# Antibody Fv design against RNA-binding protein KhpA

Target, KhpA from the Terrabacteria group: MEQLISYIVKSLVDNPEKVEITTENESEKVVIVRVVVDPSDLGKVIGKGGKIANSIRTIIKSASAKSGRRFIVKISE

Starting Fv, with each chain numbered sequentially: VH: EVQLVESGGGLVQPGGSLRLSCAASGFTLKYYYIHWVRQAPGKGLEWVAATQAYYGDTTYADSVKGRFTISADTSKNTAYLQMNSLRAEDTAVYYCARLSLFNILDNDYWGQGTLVTVSS VL: DIQMTQSPSSLSASVGDRVTITCRASQSIDDQLAWYQQKPGKAPKLLIYSDDILESGVPSRFSGSRSGTDFTLTISSLQPEDFATYYCQQDYEGYTFGQGTKVEIK

Predicted structure:
Amino acid sequence: MEQLISYIVKSLVDNPEKVEITTENESEKVVIVRVVVDPSDLGKVIGKGGKIANSIRTIIKSASAKSGRRFIVKISE
Amino acid sequence: EVQLVESGGGLVQPGGSLRLSCAASGFTLKYYYIHWVRQAPGKGLEWVAATQAYYGDTTYADSVKGRFTISADTSKNTAYLQMNSLRAEDTAVYYCARLSLFNILDNDYWGQGTLVTVSS
Amino acid sequence: DIQMTQSPSSLSASVGDRVTITCRASQSIDDQLAWYQQKPGKAPKLLIYSDDILESGVPSRFSGSRSGTDFTLTISSLQPEDFATYYCQQDYEGYTFGQGTKVEIK
């Protein structure tokens, strides 16, 4: 999941070298993946109307559906 | 730390106008969706409007379309709600908030609210 | 527009009681449901997001669940500080709050 999230976010931003990803287990069933981006890239990750952010959420939910674990992506500057 | 501070509430006659401000600190407002949510006395929460200045995106509740305009001044890190043609049912505490967009952004942040009273 | 119907509109309970609040969406909203707590004179506070995930710092006595378009907030053992009004909120299409449930401590 981290590799998929990293690939998606780095393809969206102008500063892929500044993307930092950390993972923590919130519970046995919930994994939080924290993604830090350069502040100037935050708008690209959100997208107009929030459409990019919603697409990221949908892709991660679909990709993780069979793992038995829920992956939550948190994007920040 | 992230903070949102509303101002500009007050008493206004029906048909009048008022402009609310939401001063943001601890983050660059330009990139986030900023929301206005209101609560009439003794009533529940009602979402009003949202804007994201980076793309110039705005959305409104049907109850306020054509009367309210949400905007932002990125140089002042401040969002605004221009309220025109005010009615008694617009009486409420108005909150500004930075809500977690589809839970993909970090935490919710809310201001303390500003009271708008529309009365003759 | 997606309508969110909460029940009950109010309830009274004793400290230690199990409290259940229900929210029904007028259409499928997937898991895009949040629960907020609001105390008098204060801004709402996010408790639960994605229908069942606790926000950081929220006590474990709070939990959420989903069955189709029916969402439930449960407080397993009510505490005096849980006196508040609770709102569900969807962000699947637009942003819609339920009408609220007032919880009073006997």
């Amino acid at each position: 999941m981290e590799q998929l999230i990293s690939y998606i976010v780095k393809s969206l931003v102008d500063n892929p070298e500044k993307v930092e990803i950390t993972t923590e287990n919130e519970s046995e069933k919930v994994v939080i993946v924290r993604v830090v981006v350069d502040p100037s890239d935050l708008g690209k990750v959100i997208g107009k109307g929030g459409k990019i952010a919603n697409s990221i959420r949908t892709i991660i939910k679909s990709a993780s559906a069979k793992s038995g674990r829920r992956f939550i992506v948190k994007i920040s500057e | 730390e992230v903070q949102l501070v509303e101002s500009g509430g007050g008493l206004v006659q029906p048909g009048g106008s008022l402009r609310l401000s939401c001063a943001a600190s601890g983050f660059t407002l330009k990139y986030y969706y900023i929301h206005w949510v209101r609560q009439a006395p003794g009533k529940g929460l009602e979402w009003v409007a949202a804007t994201q200045a980076y793309y110039g995106d705005t959305t409104y509740a049907d109850s306020v379309k054509g009367r309210f305009t949400i905007s932002a001044d990125t140089s002042k890190n401040t969002a605004y709600l221009q309220m025109n043609s005010l009615r008694a049912e617009d009486t409420a505490v108005y909150y500004c908030a930075r809500l977690s967009l589809f839970n993909i952004l970090d935490n919710d942040y809310w201001g303390q609210g500003t009271l708008v009273t529309v009365s003759s | 527009d997606i309508q969110m119907t909460q029940s009950p509109s109010s309830l009274s309970a004793s400290v230690g009681d199990r409290v259940t609040i229900t929210c029904r969406a007028s259409q499928s909203i997937d898991d895009q449901l949040a629960w907020y707590q609001q105390k008098p004179g204060k801004a709402p506070k996010l408790l639960i997001y994605s229908d069942d995930i606790l926000e950081s710092g929220v006590p474990s006595r709070f939990s959420g669940s989903r069955s189709g378009t029916d969402f439930t907030l449960t407080i397993s053992s009510l505490q005096p500080e849980d006196f508040a009004t609770y709102y569900c909120q969807q962000d699947y299409e637009g942003y819609t709050f339920g009408q609220g449930t007032k919880v009073e401590i006997k």

Every structure and binding outcome described here is a computational prediction, not a measurement.

## Heavy tyrosine 54 to leucine and isoleucine 104 to aspartate

Heavy Tyr54 rests on target Gly43. Heavy Ile104 sits among target Ala53, Ile56, Val73 and Ile75, pairing backbones with Ile75. The predicted result is a large impairment of binding, so the starting design remains the baseline.

Leu54 still touches Gly43. Asp104 keeps the backbone pairing but trades its nonpolar contacts for a salt bridge to target Arg57, which light Asp31 and Gln32 release. Leaving the hydrophobic pocket unfilled is the likely cost.

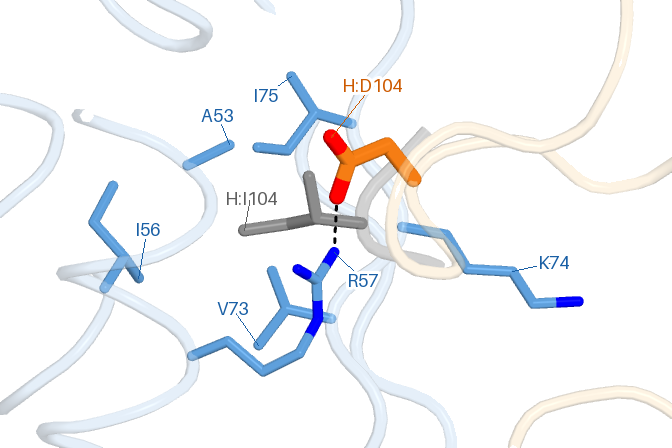
Heavy isoleucine 104 (gray) to aspartate (orange), with target residues including Ala53, Arg57 and Ile75 in blue. In every panel, a dashed line is a polar contact in that particular model; some don't hold up in repeat predictions, and the text doesn't count them.

## Heavy tyrosine 31 to arginine, tyrosine 54 to phenylalanine and aspartate 57 to glutamine; light serine 50 to leucine

Heavy Tyr31 lies against target Pro39 and Leu42, and heavy Tyr54 against Gly43. Heavy Asp57 and light Ser50 hydrogen-bond to the target backbone at Gly49 and Arg70, respectively. Carrying these substitutions, the binder is expected to attach less firmly.

Arg31 gains a salt bridge to target Glu77 but leaves Leu42. Phe54 keeps its contact, and Leu50 adds packing on target Arg57 and Ile72. Gln57 loses the Gly49 bond and heavy Phe102 its bond to Arg57, which may outweigh the gains.

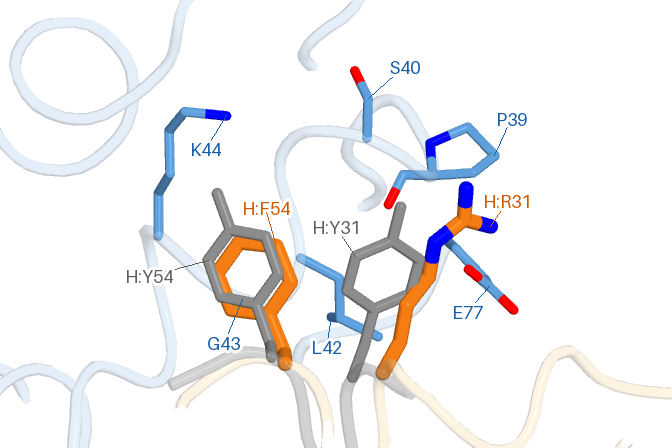
Heavy tyrosine 31 to arginine and tyrosine 54 to phenylalanine, with target Pro39, Leu42, Gly43 and Glu77.

## Heavy tyrosine 31 to valine, tyrosine 32 to proline, aspartate 57 to leucine and phenylalanine 102 to tyrosine

Heavy Tyr31 and Tyr32 share target Leu42, with Tyr32 also bonding to Glu77. Heavy Asp57 holds target Gly49, and heavy Phe102 covers Gly50 and Asn54. The mutant is classed as affinity-reducing in the prediction.

Val31 and Tyr102 still pack, but Pro32 loses touch and Leu57 moves to target Lys48. Hydrogen bonds to target Glu77, Gly49 and Arg57 disappear, a plausible source of the decline.

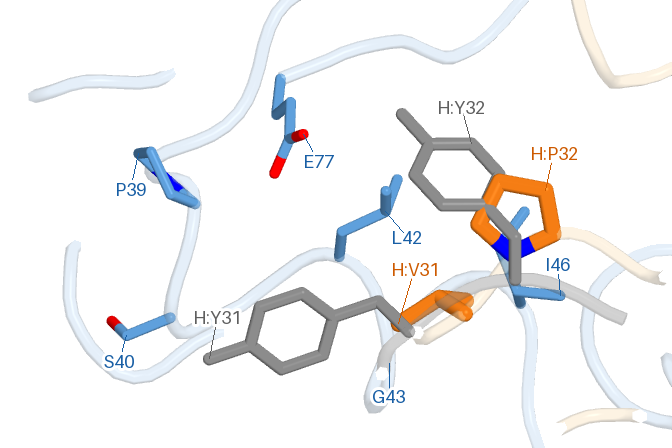
Heavy tyrosine 31 to valine and tyrosine 32 to proline, with target Pro39, Leu42 and Glu77.

## Heavy tyrosine 55 to serine and threonine 58 to isoleucine

Heavy Tyr55 spans target Gly43, Gly47 and Lys48 and bonds to the Gly43 backbone. Heavy Thr58 makes no lasting contact. Checked in silico, this pair looks like a downgrade.

Neither new residue engages the target, and light Asp30 loses its salt bridge to target Lys61. Glycines expose flat backbone that a ring can cover, and serine is probably too short to reach it.

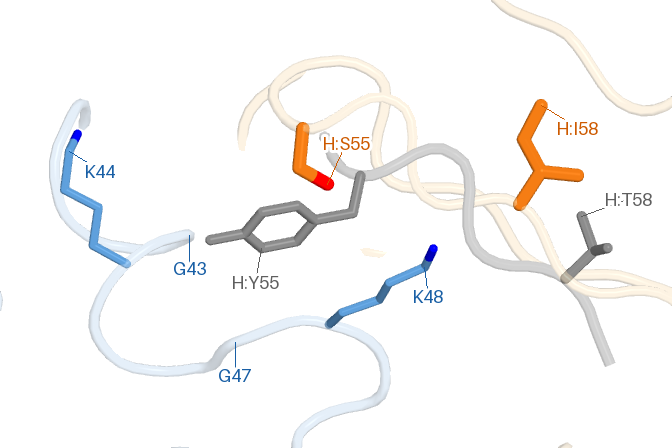
Heavy tyrosine 55 to serine and threonine 58 to isoleucine, with target Gly43, Gly47 and Lys48.

## Heavy tyrosine 33 to phenylalanine and tyrosine 55 to lysine; light aspartate 30 to glycine

Heavy Tyr33 touches target Ile46 and bonds to the backbone of Gly49 and Gly50, beside heavy Tyr55 on Gly47 and Lys48. Light Asp30 pairs with target Lys61. With these substitutions, predicted affinity decreases.

Phe33 packs without hydrogen bonding, and Lys55 only grazes the target, perhaps repelled by Lys48. Gly30 makes no contact, and light Asp31 loses two salt bridges. Several losses probably add up.

## Heavy tyrosine 55 to glutamate, phenylalanine 102 to tryptophan and isoleucine 104 to arginine; light aspartate 31 to asparagine

Heavy Tyr55 and Phe102 cover the target's glycine-rich stretch, and heavy Ile104 occupies the pocket. Light Asp31 pairs with target Arg57, Lys61 and Arg70. What follows in the model is impaired binding.

Glu55 and Asn31 make only glancing contact, and Trp102 shifts to target Gly49 and Gly50. Arg104 leaves the pocket and lies near the like-charged Arg57. Both charges tried at 104 thus appear ill-suited to the pocket.

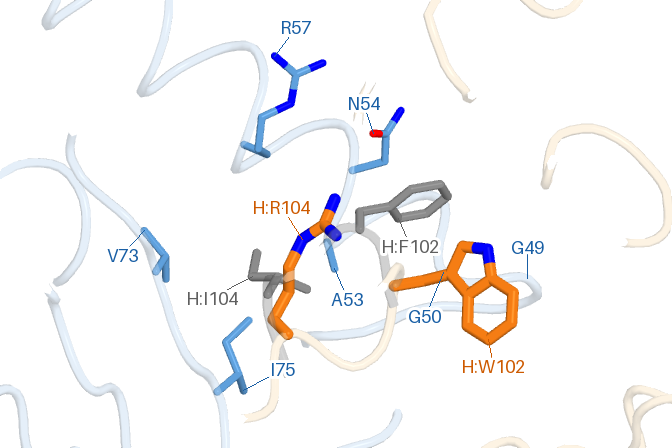
Heavy isoleucine 104 to arginine and phenylalanine 102 to tryptophan, with target Gly50, Arg57 and Ile75.

## Heavy tyrosine 31 to arginine, phenylalanine 102 to alanine and leucine 105 to lysine

Heavy Tyr31 contacts target Pro39 and Leu42, heavy Phe102 contacts Gly50 and Asn54, and heavy Leu105 contacts Ile46. This mutant is predicted to attach far less firmly.

Arg31 again reaches target Glu77, but Ala102 loses contact and Lys105 merely brushes Lys74 and Ile75. Heavy Ile104 slips from target Ala53, Ile56 and Val73 toward Ile46, suggesting that the whole CDR-H3 loop is poorly seated.

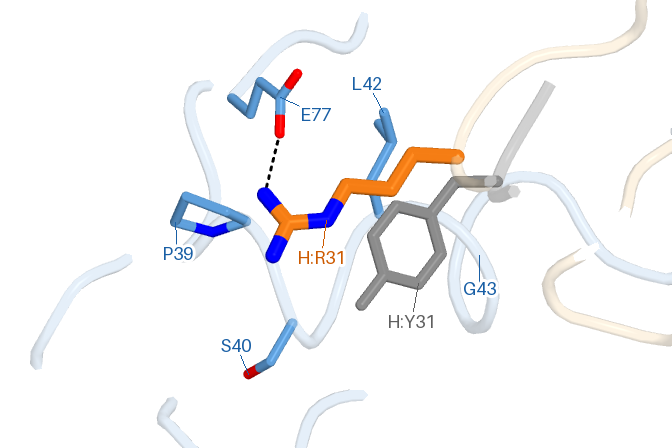
Heavy tyrosine 31 to arginine, with target Pro39, Leu42 and Glu77.

## Heavy phenylalanine 27 to tryptophan, tyrosine 33 to arginine, tyrosine 55 to tryptophan and phenylalanine 102 to serine

Heavy Phe27 grazes target Glu77, while heavy Tyr33, Tyr55 and Phe102 line the target from Gly43 to Asn54. The computed classification is roughly affinity-neutral, and the baseline stands.

Trp55 reproduces the tyrosine's contacts, consistent with a preference for rings here. Trp27 remains marginal, Arg33 keeps only Gly49, and Ser102 hardly touches. The contacts do not explain why these losses cost so little.

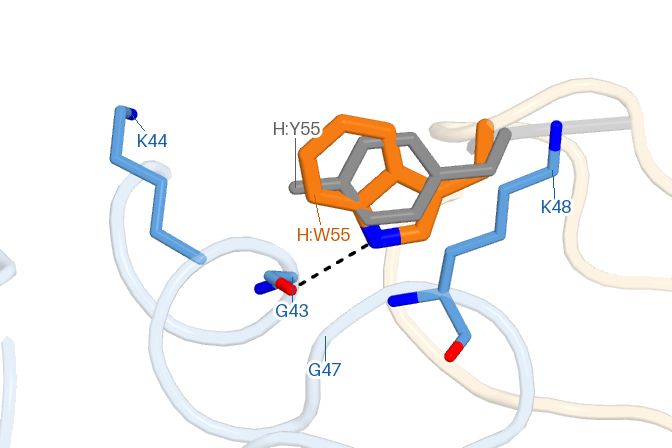
Heavy tyrosine 55 to tryptophan, with target Gly43, Gly47 and Lys48.

## Heavy tyrosine 55 to glutamine, aspartate 57 to threonine and leucine 105 to tyrosine; light glutamine 32 to leucine

Heavy Tyr55 and Asp57 bond to the target backbone at Gly43 and Gly49. Heavy Leu105 meets target Ile46, and light Gln32 meets Arg57. In silico, the combination looks like a downgrade.

Tyr105 and Leu32 keep their partners. Gln55 holds Gly43 but uncovers Gly47 and Lys48, Thr57 drops the Gly49 bond, and heavy Ile104 partly leaves its pocket. A hydrogen bond at 55 may be no substitute for a ring.

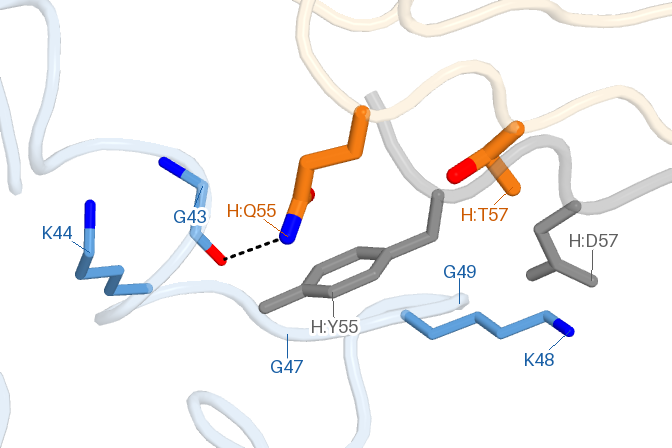
Heavy tyrosine 55 to glutamine and aspartate 57 to threonine, with target Gly43, Lys48 and Gly49.

## Heavy tyrosine 31 to phenylalanine, tyrosine 33 to phenylalanine and isoleucine 104 to valine

Heavy Tyr31 packs against target Pro39 and Leu42, heavy Tyr33 bonds to Gly49 and Gly50, and heavy Ile104 sits in the pocket. Predicted affinity stays about where it is, as does the baseline.

Phe31 keeps its contacts, and Phe33 packs without the bonds. Val104 retains target Ala53 and Ile75 but misses Ile56 and Val73. These hydroxyls seem dispensable, and a smaller hydrophobic residue at 104 seems tolerable.

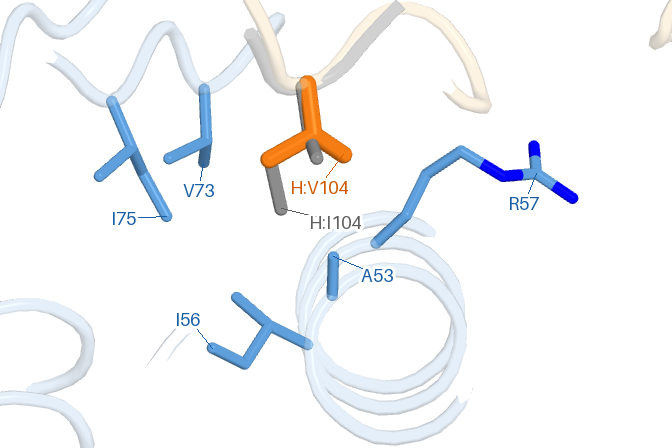
Heavy isoleucine 104 to valine, with target Ala53, Ile56, Val73 and Ile75.

## Heavy isoleucine 104 to leucine and leucine 105 to methionine; light aspartate 51 to tryptophan

Heavy Ile104 and Leu105 contact the pocket and target Ile46, while light Asp51 skims target Arg70. The model shows essentially no net effect on binding, and the baseline is unchanged.

Leu104 touches target Ala53 and Val73, Met105 adds Leu42, and Trp51 leans on Arg70. Light Asp31 loses two salt bridges, so gains and losses may cancel.

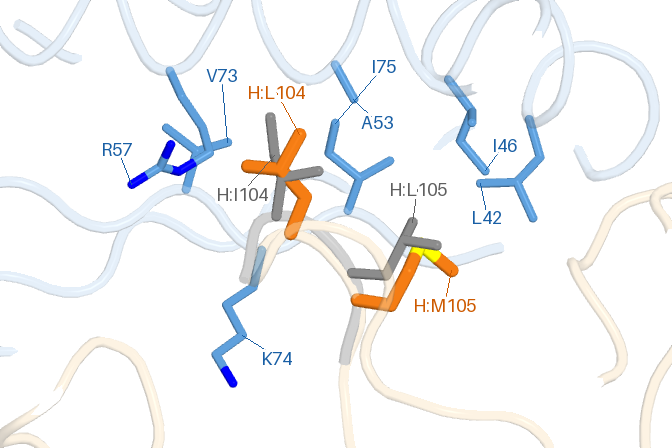
Heavy isoleucine 104 to leucine and leucine 105 to methionine, with target Leu42, Ile46, Ala53 and Val73.

## Heavy phenylalanine 102 to tyrosine; light glutamine 32 to tyrosine

Heavy Phe102 lies on target Gly50 and Asn54, and light Gln32 on target Arg57. With both tyrosines, the binder is expected to attach more firmly. This mutant becomes the baseline.

Tyr102 adds target Ala53. Light Tyr32 packs against Asn54 and Arg57 and hydrogen-bonds to Asn54, while light Ser50 gains a bond to Arg57. Tyrosine probably suits this polar helix face by offering both a ring and a hydroxyl, though neither substitution is tested alone.

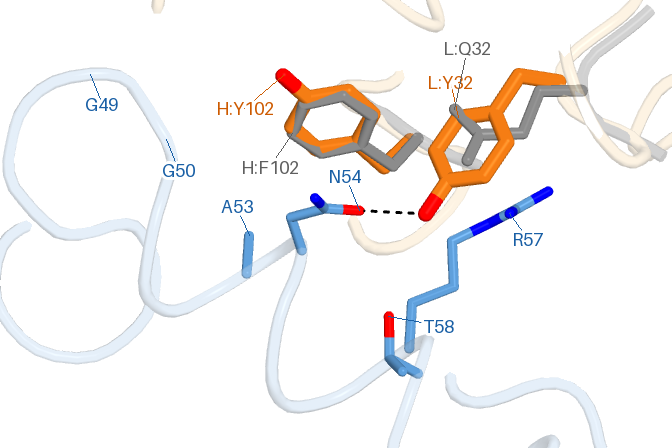
Heavy phenylalanine 102 to tyrosine and light glutamine 32 to tyrosine, with target Ala53, Asn54 and Arg57.

## Heavy tyrosine 31 to glutamate, asparagine 103 to glycine and isoleucine 104 to phenylalanine

In the new baseline, heavy Tyr31 touches target Pro39, Ser40 and Leu42. Heavy Asn103 makes a backbone bond to target Lys74, and heavy Ile104 contacts Ala53, Arg57 and Ile75. The mutant is predicted to be affinity-enhancing and becomes the baseline.

Phe104 reaches target Val45 and Ile56, apparently filling the pocket more fully. Gly103 keeps the backbone bond and may let the loop adjust. Glu31 bonds to the Gly43 backbone, which heavy Tyr55 releases, and heavy Tyr54 gains target Lys44. The three contributions cannot be separated.

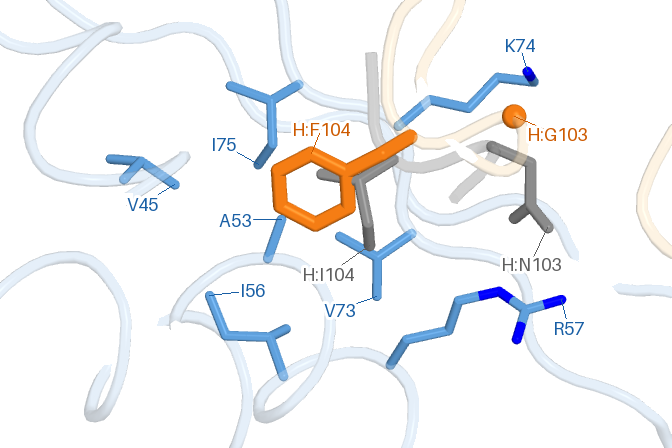
Heavy isoleucine 104 to phenylalanine and asparagine 103 to glycine, with target Val45, Ile56, Lys74 and Ile75.

## Heavy glutamate 31 to tyrosine, tyrosine 102 to phenylalanine, glycine 103 to asparagine and phenylalanine 104 to isoleucine

These substitutions restore the starting heavy chain. Heavy Glu31 currently bonds to target Gly43, Tyr102 lies on Asn54 and Arg57, Gly103 holds Lys74, and Phe104 fills the pocket. Checked computationally, the reversal looks like a downgrade.

Ile104 gives up Val45 and Ile56, Tyr31 keeps only Leu42, and heavy Tyr54 loses Lys44. Some original contacts return, but the four replaced residues appear better as a set.

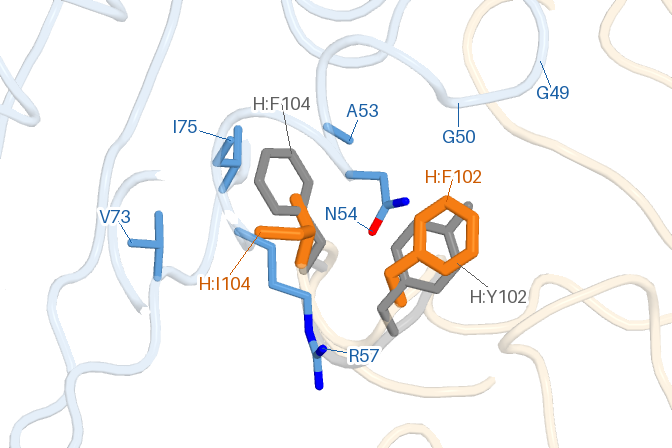
Heavy phenylalanine 104 to isoleucine and tyrosine 102 to phenylalanine, with target Ala53, Asn54, Arg57 and Ile75.

## Heavy tyrosine 55 to histidine, leucine 101 to tyrosine and glycine 103 to tryptophan; light tyrosine 32 to glycine

Heavy Tyr55 covers target Gly47 and Lys48, heavy Leu101 touches Ile46, and heavy Gly103 bonds to Lys74. Light Tyr32 holds target Asn54 and Arg57. With these substitutions, predicted affinity falls sharply.

His55 keeps its packing and adds backbone bonds, so the damage probably lies elsewhere. Tyr101 and Gly32 lose contact, and Trp103 gives up Lys74. Heavy Tyr102, heavy Phe104 and light Asp31 each lose a partner too.

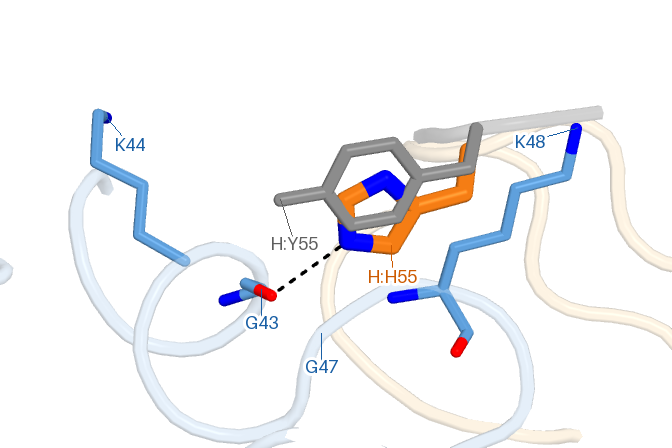
Heavy tyrosine 55 to histidine, with target Gly43, Gly47 and Lys48.

## Heavy leucine 105 to isoleucine and aspartate 108 to glutamate; light aspartate 51 to alanine and isoleucine 53 to leucine

Heavy Leu105 makes a backbone bond to target Lys74, and light Ile53 rests on target Arg70 and Ile72. Neither aspartate has a lasting contact. The predicted effect is enhanced binding, and this mutant becomes the baseline.

Ile105 packs against target Ile46, and Leu53 extends to Val30. Heavy Phe104 adds target Val73, and heavy Asp106 pairs backbones with Ile75. A closer fit along the target's strands may explain the gain, although Glu108 and Ala51, which make no steady contact, could help indirectly.

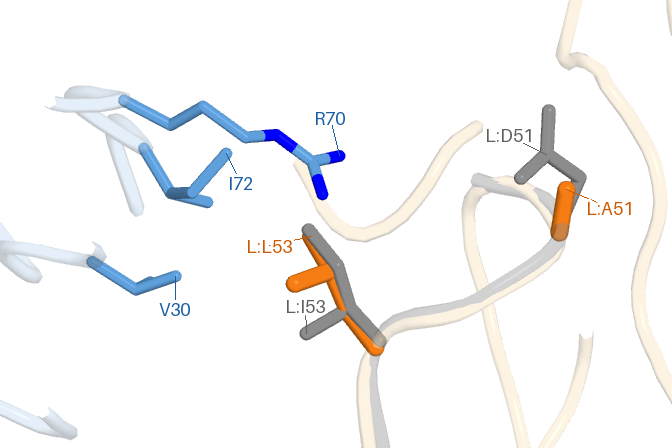
Light isoleucine 53 to leucine and aspartate 51 to alanine, with target Val30, Arg70 and Ile72.

## Heavy tyrosine 33 to histidine and tyrosine 55 to phenylalanine

Heavy Tyr33 touches target Ile46 and bonds to Gly49 and Gly50, while heavy Tyr55 covers Gly47 and Lys48. The mutant is expected to attach about as firmly, so the baseline stays.

Phe55 preserves the packing, suggesting that the ring matters more than the hydroxyl. His33 makes only faint contact, another sign that position 33 is tolerant.

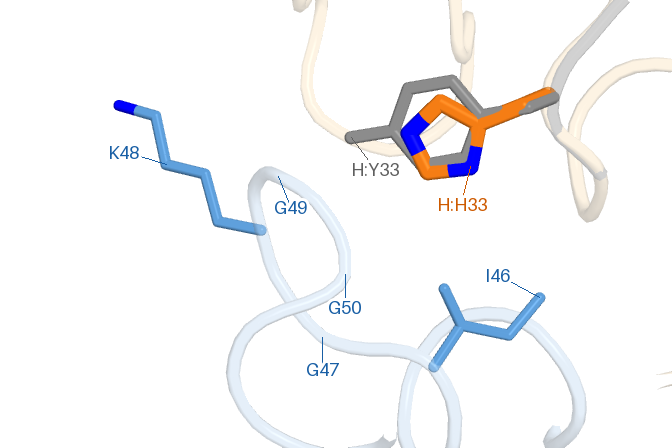
Heavy tyrosine 33 to histidine, with target Ile46, Gly49 and Gly50.

## Heavy tyrosine 32 to histidine; light tyrosine 32 to phenylalanine and aspartate 52 to valine

Heavy Tyr32 rests on target Leu42 and Glu77. Light Tyr32 hydrogen-bonds to target Asn54 and Arg57, and light Asp52 forms a salt bridge with Arg70. The prediction classes this mutant as strongly affinity-reducing.

His32 keeps Leu42 and bonds to Glu77. Phe32 still packs but loses both hydrogen bonds, and Val52 loses the salt bridge. These polar losses on the light chain are the likely cause, in unknown proportion.

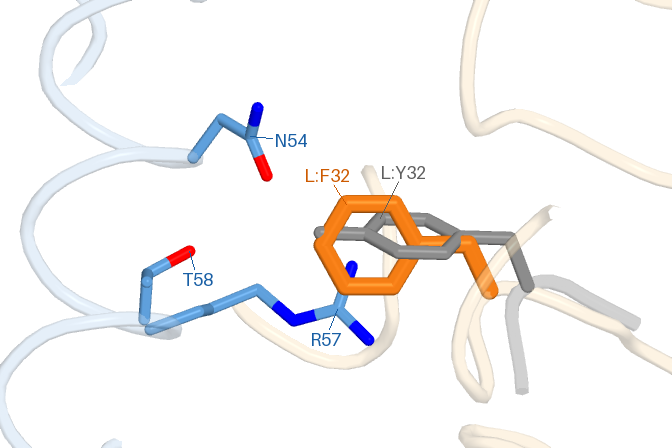
Light tyrosine 32 to phenylalanine, with target Asn54 and Arg57.

## Final design

The last baseline is the best design, with a confidently modelled interface and far better predicted binding than the start. It carries heavy Glu31, Tyr102, Gly103, Phe104, Ile105 and Glu108, and light Tyr32, Ala51 and Leu53.

Final sequence: VH: EVQLVESGGGLVQPGGSLRLSCAASGFTLKEYYIHWVRQAPGKGLEWVAATQAYYGDTTYADSVKGRFTISADTSKNTAYLQMNSLRAEDTAVYYCARLSLYGFIDNEYWGQGTLVTVSS VL: DIQMTQSPSSLSASVGDRVTITCRASQSIDDYLAWYQQKPGKAPKLLIYSADLLESGVPSRFSGSRSGTDFTLTISSLQPEDFATYYCQQDYEGYTFGQGTKVEIK

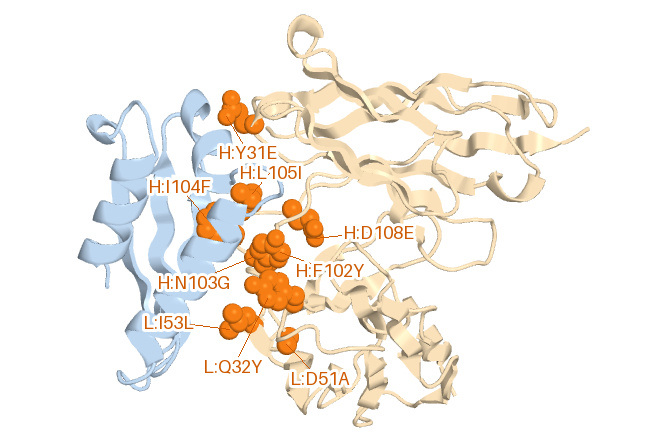
The final complex, with the target in pale blue, the binder in pale orange and side chains that differ from the start as orange spheres.

## What KhpA wants from a binder

The predictions favor a hydrophobic anchor at heavy 104, with phenylalanine in the best design, filling the pocket of target Val45, Ala53, Ile56, Val73 and Ile75. Around it, they favor backbone bonds to target Lys74 and Ile75, glycine at heavy 103, and aliphatic residues at heavy 101 and 105 against Ile46.

Along the target's glycine-rich stretch, they favor an aromatic ring at heavy 55 and aspartate at heavy 57, while heavy 33 is more permissive. Tyrosines at heavy 102 and light 32 suit target Asn54 and Arg57. Aspartates at light 30, 31 and 52 complement target Arg57, Lys61 and Arg70, and leucine at light 53 covers Val30 and Ile72.

The predictions argue against charge at heavy 104, lysine at heavy 105, tryptophan at heavy 103, non-aromatic residues at heavy 55, and stripping polar groups from light 32 and 52. Every mutant combines substitutions, so these preferences are inferred from sets of changes.